# Fitting a Minibinder to a Chloroflexota Acyl-CoA Thioesterase

A surface where strand, helix and loop meet poses a mixed chemical problem. A binder must cover nonpolar groups without crowding them, while replacing the hydrogen bonds that polar groups made with water. Here the target was an acyl-CoA thioesterase from Chloroflexota, and the binder was a 66-residue miniprotein. All structures and binding outcomes were predicted by computer, not measured.

Target sequence: MTLVTEYVMRVRSTDMDSDRIVNNAHYFEYFQEARLVHLHALGVIGGQRREGDPDRSFTLAETTCTYRSPLRYRDEIVVRAWTKEVRTRSFSLAYEIAISGSDTIVAQGSSAQVWLDQSGKPTPLPDLLRDALQASIDGPGS

Starting binder: DRLRERARRIAERLLALIPARLPGRVRLILRDPDWEVRVRPDDSGDGLRFDVRLDGRWFTFRMPAR

Here is the predicted structure of the unmutated complex.
Amino acid sequence: MTLVTEYVMRVRSTDMDSDRIVNNAHYFEYFQEARLVHLHALGVIGGQRREGDPDRSFTLAETTCTYRSPLRYRDEIVVRAWTKEVRTRSFSLAYEIAISGSDTIVAQGSSAQVWLDQSGKPTPLPDLLRDALQASIDGPGS
Amino acid sequence: DRLRERARRIAERLLALIPARLPGRVRLILRDPDWEVRVRPDDSGDGLRFDVRLDGRWFTFRMPAR
Repeated sequence: MTLVTEYVMRVRSTDMDSDRIVNNAHYFEYFQEARLVHLHALGVIGGQRREGDPDRSFTLAETTCTYRSPLRYRDEIVVRAWTKEVRTRSFSLAYEIAISGSDTIVAQGSSAQVWLDQSGKPTPLPDLLRDALQASIDGPGS
Repeated sequence: DRLRERARRIAERLLALIPARLPGRVRLILRDPDWEVRVRPDDSGDGLRFDVRLDGRWFTFRMPAR
């Protein structure tokens, strides 16, 4: 069983360049929003709650985007995210952007996140987060 | 009807694992080789809509909030 989260949004005029299409840099911002939604859903579905360390987080080691089609003002899009791989101190996510109500894929991407302790050093993923990420790939054991 | 009942049981098992509320812009997709379930907030605002694919067919169920 694989958990995919979808985040629905409408492209804003402030995302446009002078050619009336979304500047490519904004696609990474769409991925960032989808990542936060996905991680929140993992915390809720897995029963996971991290207490006491709001400043402790991950850093991006890598992010990629493959651009398939342009996005234009007022396009309604779905940004999909799912967990691709889980390692001891890191995990990777995959992304898709599609036009809402269509199977037309406009972009695909990935990101690699490295978990940090309070001093900013790589540290093993918290057990609850690691288990939730892994369950989102494997399912709850059936 | 028999296939619909099987699809309903899948949705009911997953309801126990999914929070009663989702933000309006968030949808969940749970994929298995034999079935797929898509979950979104119900239009009423106090429950969940499940769309279940089983044997190439889609079934919709609305489950009240827990």

The starting binder could not be placed reliably on the target. Each mutant was built from, and compared with, the best design so far, called the incumbent.

## A20M and L30A

For this binder, A20M with L30A was predicted to help binding greatly. A defined complex emerged, with the binder's loop residue Met20 against target His40 and Ala41, and its first-strand Ala30 against target Met1. Added nonpolar surface or relieved crowding could have been responsible, but the substitutions were not tested separately. Both were carried forward.

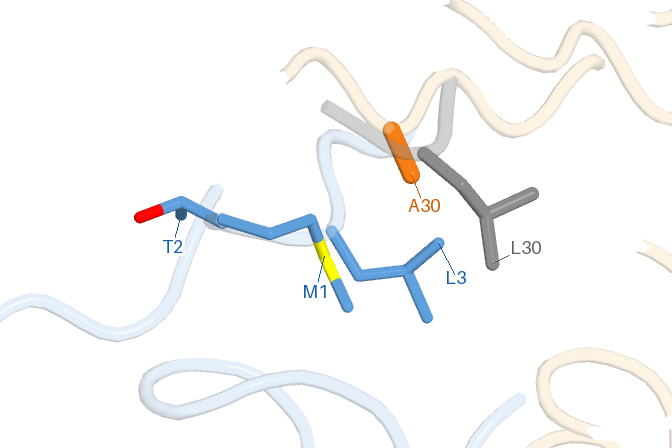
L30A beside target Met1, Thr2 and Leu3, with the old side chain gray, the new one orange and target residues blue. Dashes in these pictures mark polar contacts in a single prediction; the text follows the consensus of the predictions, so the two can differ.

## R25N

In the modelled complex, the R25N mutant bound far more favorably than the incumbent, and replaced it. Like arginine, the binder's loop residue Asn25 lay against target Tyr7 and made a main-chain hydrogen bond with target Val8. It also added a hydrogen bond to the Val8 backbone. A short amide probably suited the exposed polar groups of this strand better than a long, flexible cation.

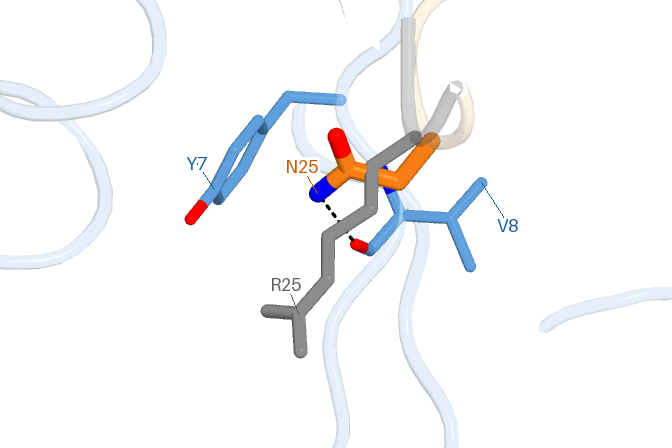
R25N with target Tyr7 and Val8.

## R13V

The predicted effect of R13V was unfavorable, and it was discarded. Valine, in the binder's first helix, still touched target Pro140 as arginine had, but binder Leu14 lost its contacts with target Leu3 and Pro140. Valine branches close to the backbone and is a poor helix former, so it may have disturbed how the helix sat.

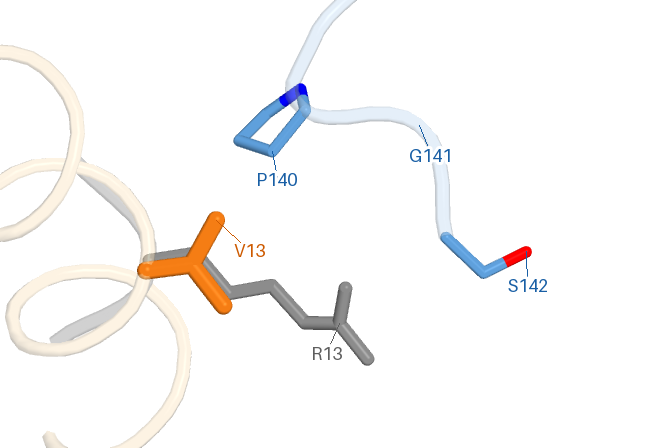
R13V near target Pro140, Gly141 and Ser142.

## L28N

In the L28N mutant, the computed association was far weaker than in the incumbent. Leu28, on the binder's first strand, had rested against target Leu3 and Ala41; with asparagine, no reliable complex was found. A polar amide presumably could not replace a hydrocarbon between these nonpolar neighbors. Leucine stayed.

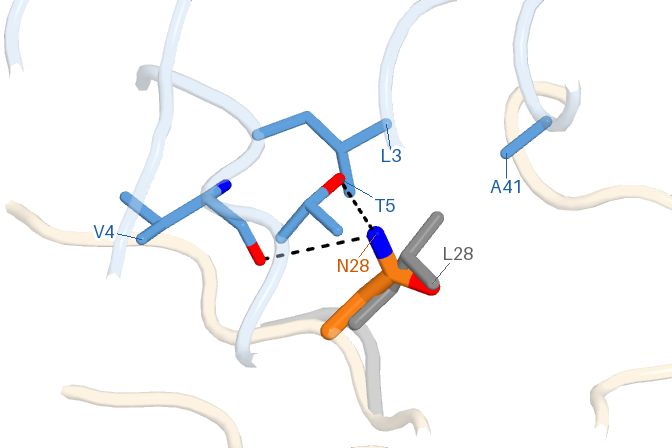
L28N with target Leu3, Val4, Thr5 and Ala41.

## A30I

According to the structural model, A30I decreased binding, so alanine was retained. The binder's Ala30 had touched target Pro140, whereas isoleucine met target Met1 and Leu3. Binder Arg31 gained a main-chain hydrogen bond with target Thr2, but binder Arg13, Leu14 and Pro19 each lost a contact. The extra bulk may have pushed the helix and loop out of position.

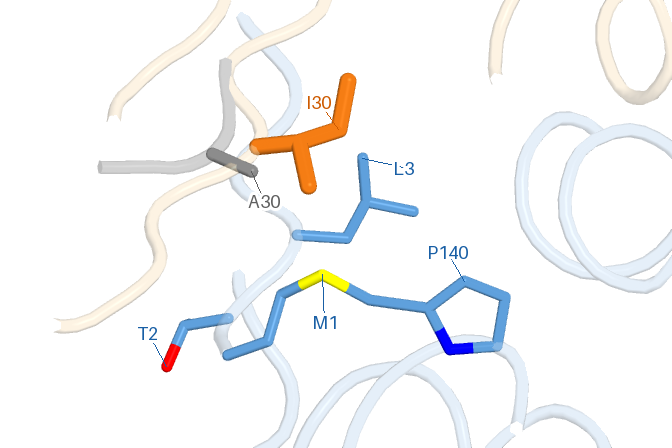
A30I among target Met1, Thr2, Leu3 and Pro140.

## M20N

M20N was predicted to help binding, and this mutant became the incumbent. Methionine in the binder's loop had simply leaned on target His40 and Ala41. Asparagine gave up Ala41 but stayed against His40 and hydrogen-bonded to its backbone. Carbonyls near the end of a helix often lack partners, which may explain the value of an amide here.

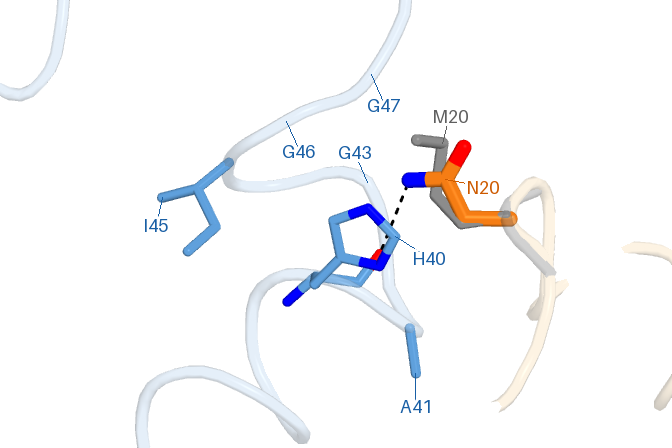
M20N near target His40, Ala41, Gly43 and Ile45.

## I29R

The I29R mutant bound about as favorably as the incumbent in the model, and was not kept. The binder's strand retained its main-chain hydrogen bond with target Val4. Where isoleucine had touched target Glu6, arginine formed a salt bridge, but binder Arg27 lost its own bridge to that glutamate. Arg29 also approached the like charge of target Arg80, so gains and costs plausibly cancelled.

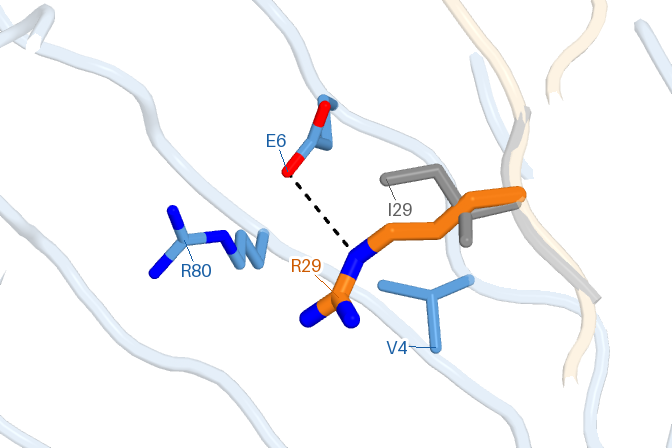
I29R with target Val4, Glu6 and Arg80.

## R13Q

R13Q had no appreciable predicted effect, and arginine remained. Glutamine preserved the binder helix's contact with target Pro140. Binder Leu14 lost target Leu3, as it had with valine, so that loss alone could not explain the valine result. Position 13 apparently needed no charge, only a side chain comfortable in a helix.

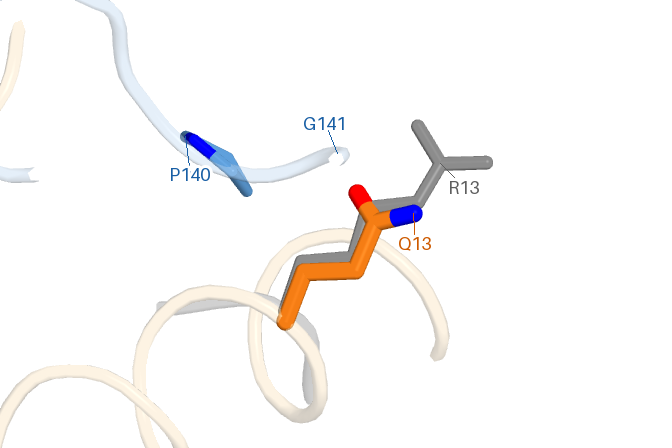
R13Q beside target Pro140 and Gly141.

## N20D and I29R

With N20D and I29R together, the computed association was weaker than in the incumbent, and neither was adopted. Binder Asp20 lost the hydrogen bond to target His40 and made no persistent contact. Binder Arg29 kept the backbone bond to target Val4 and lay near target Arg80, this time without bridging to target Glu6. Since I29R alone had been neutral, aspartate was the likelier cause: its carboxylate cannot donate a hydrogen bond to a carbonyl.

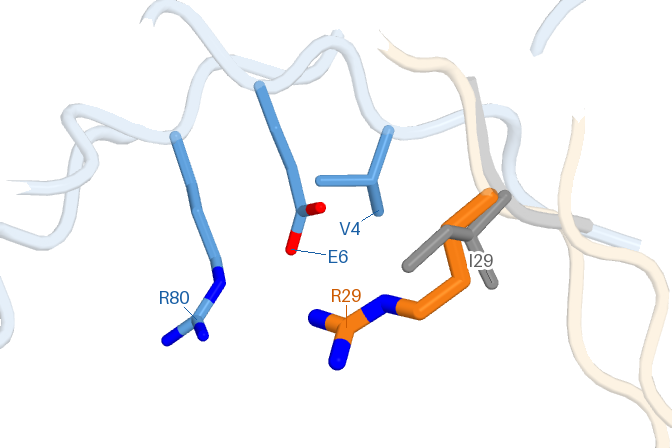
I29R in the double mutant, with target Val4, Glu6 and Arg80.

## L28Y

The model indicated that L28Y decreased binding, and it was rejected. Tyrosine on the binder's strand reached target Thr5 and Ala41 as well as Leu3. However, binder Arg13 and Leu14 lost target Pro140, and Leu14 also lost target Leu3. The ring seemed to gain its contacts at the helix's expense.

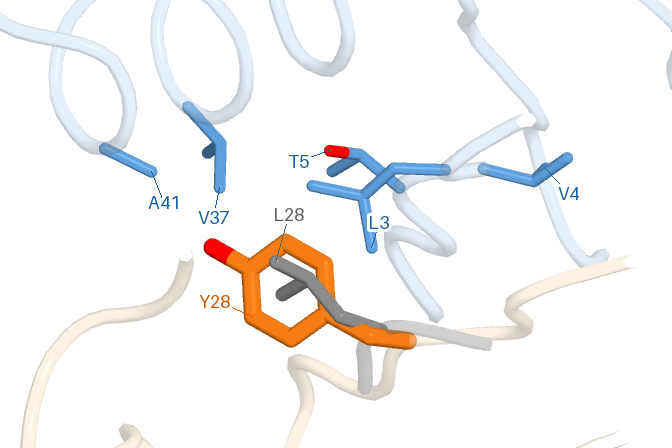
L28Y among target Leu3, Val4, Thr5, Val37 and Ala41.

## D42A

For this binder, D42A was predicted to be binding-neutral, and it was not retained. Neither aspartate nor alanine in this binder loop made lasting contact with the target, so removing the charge had little to act on.

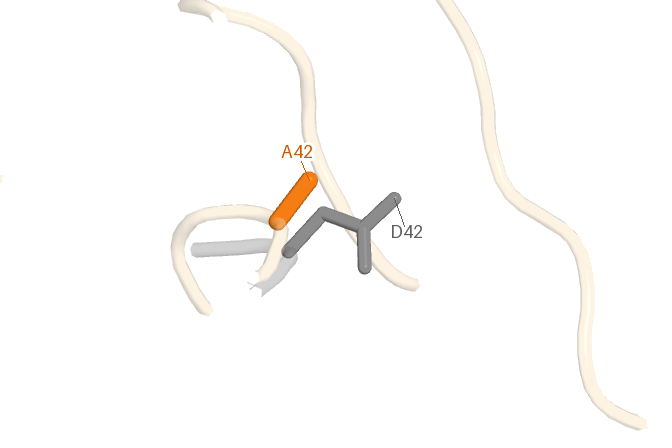
D42A, with no target residue close enough to be drawn.

## W35A

In the modelled complex, the W35A mutant bound more favorably and became the incumbent. Tryptophan on the binder's second strand had lain against target Pro140, while alanine touched target Met1. Binder Ile18 gained contact with target Ala41, and binder Leu28 with target Thr5. Removing the large ring may have let the rest of the interface settle.

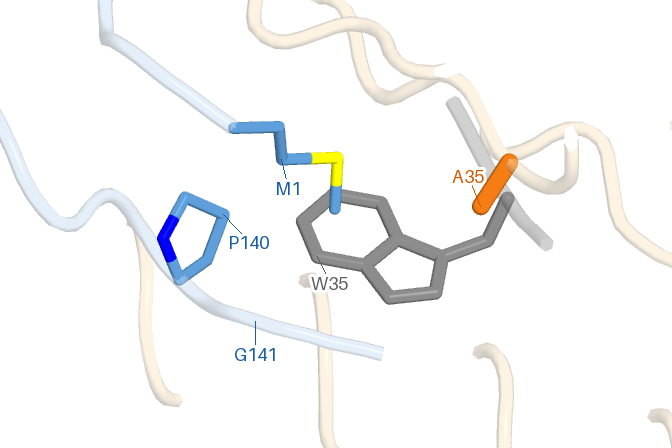
W35A near target Met1, Pro140 and Gly141.

## R27T

R27T made little predicted difference, so the incumbent stood. Threonine on the binder's first strand gave up the salt bridge with target Glu6 but kept the main-chain hydrogen bond to it. Backbone pairing appeared to matter more here than charge.

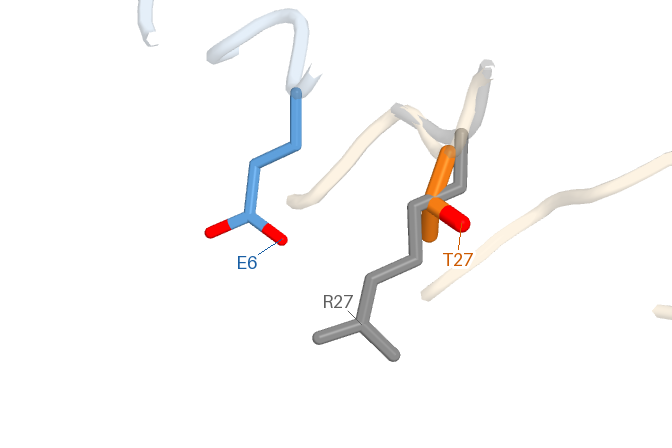
R27T beside target Glu6.

## P19E

In the P19E mutant, the computed association was about as strong as in the incumbent, and proline was kept. Proline in the binder's loop had touched target Leu42. Glutamate also reached target Gly43 and, having the backbone NH that proline lacks, hydrogen-bonded to the main chain of target Ala41. The gain was perhaps offset as binder Ile18 and Leu28 lost Ala41, and binder Leu17 lost target Pro140.

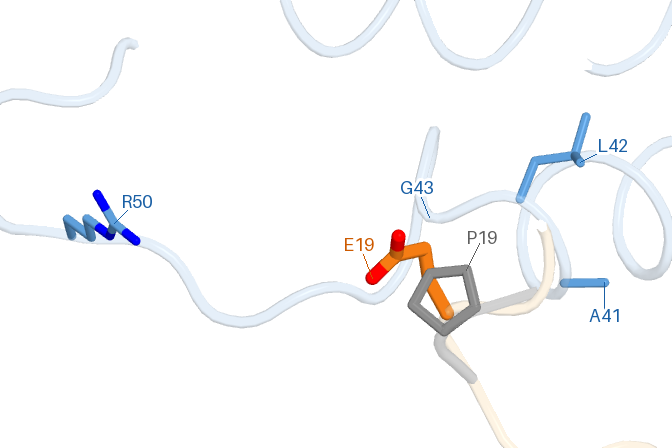
P19E with target Ala41, Leu42, Gly43 and Arg50.

## A35Q

According to the structural model, A35Q left binding essentially unaffected, and alanine stayed. Both side chains at this binder position touched target Met1. That a flexible glutamine also fitted suggested the earlier gain came from removing tryptophan rather than from a special need for alanine.

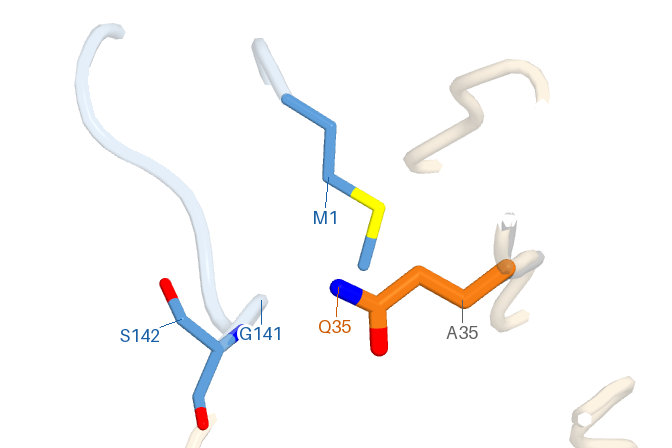
A35Q near target Met1, Gly141 and Ser142.

## I18T

I18T was predicted to hinder binding and was dropped. Isoleucine in the binder's loop had sat against target Ala41, whereas threonine only grazed that residue and target Leu3. The smaller, more polar side chain probably left this nonpolar patch poorly covered.

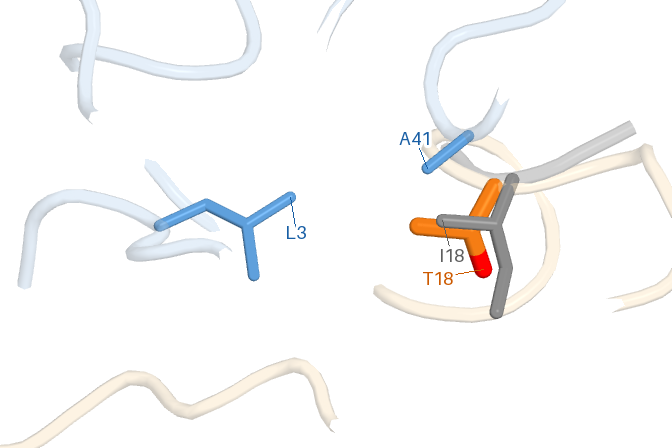
I18T with target Leu3 and Ala41.

## R31F

The R31F mutant bound less favorably than the incumbent in the model, and was set aside. On the binder's first strand, arginine had merely brushed target Met1 and Thr2, and phenylalanine brushed only Met1. Binder Leu17 lost target Pro140 and binder Leu28 lost target Thr5, but the faint local contacts did not explain why.

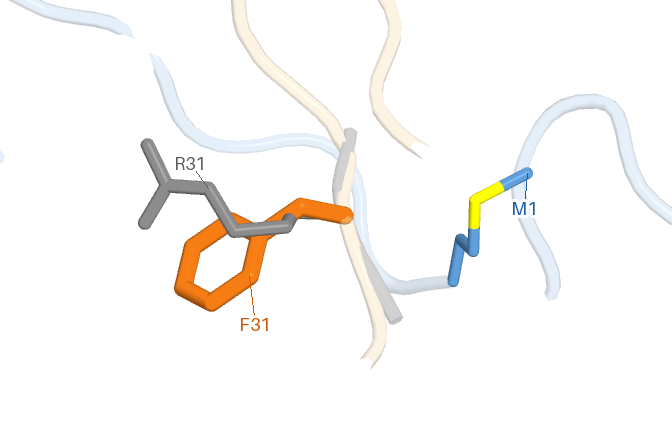
R31F beside target Met1.

## L14D

The predicted effect of L14D was strongly unfavorable, and leucine was retained. Leu14, in the binder's first helix, had contacted target Leu3 and Pro140; aspartate scarcely reached target Met1. Binder Ile10, Arg13 and Leu17 also lost interactions with target Gly139 or Pro140. A charge among nonpolar groups is costly to desolvate, and probably loosened this whole helix face.

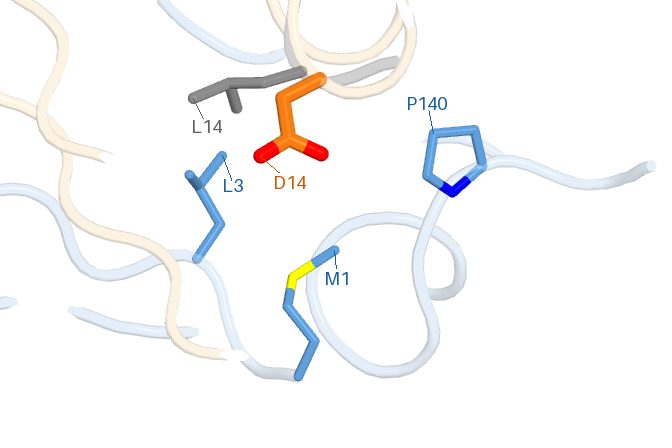
L14D with target Met1, Leu3 and Pro140.

## P19Q

In the P19Q mutant, the computed association matched the incumbent's, which remained in place. Glutamine in the binder's loop kept proline's contact with target Leu42, added target Gly43, and made a main-chain hydrogen bond with target Ala41. Binder Leu17, Ile18 and Leu28 lost the same contacts as with glutamate, suggesting that the trade came from replacing proline, regardless of charge.

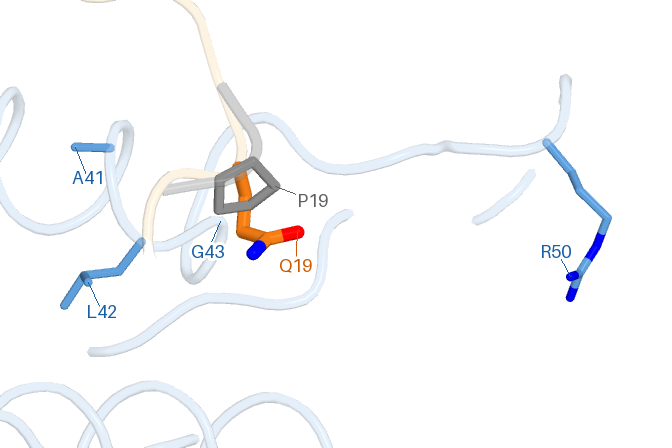
P19Q with target Ala41, Leu42, Gly43 and Arg50.

## What the target wants from a binder

The best design carried A20N, R25N, L30A and W35A. It had a confidently modelled interface and was predicted to bind far better than the starting binder.

Final binder: DRLRERARRIAERLLALIPNRLPGNVRLIARDPDAEVRVRPDDSGDGLRFDVRLDGRWFTFRMPAR

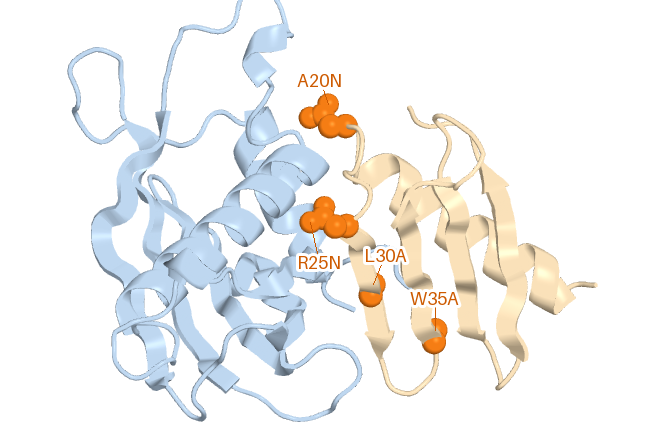
The whole final complex, with the target pale blue, the binder pale orange and side chains that differ from the start as orange spheres.

The predictions favored a closely fitted aliphatic center: binder Leu14, Ile18 and Leu28, supported by Leu17, covering target Leu3, Ala41 and Pro140. Polar or charged replacements at 14, 18 and 28 fared poorly, as did tyrosine at 28.

Beside this center, the binder's main chain at 25, 27 and 29 paired with target Val8, Glu6 and Val4. Asparagine was favored at binder positions 20 and 25, where it hydrogen-bonded to the backbones of target His40 and Val8. Salt bridges to target Glu6 offered no clear advantage, and binder positions 19 and 42 tolerated the changes tried.

Near the target's chain ends, the predictions favored alanine at binder position 30, alanine or glutamine at 35, and arginine or glutamine at 13. They argued against isoleucine at 30, tryptophan at 35, valine at 13, phenylalanine at 31 and, probably, aspartate at 20.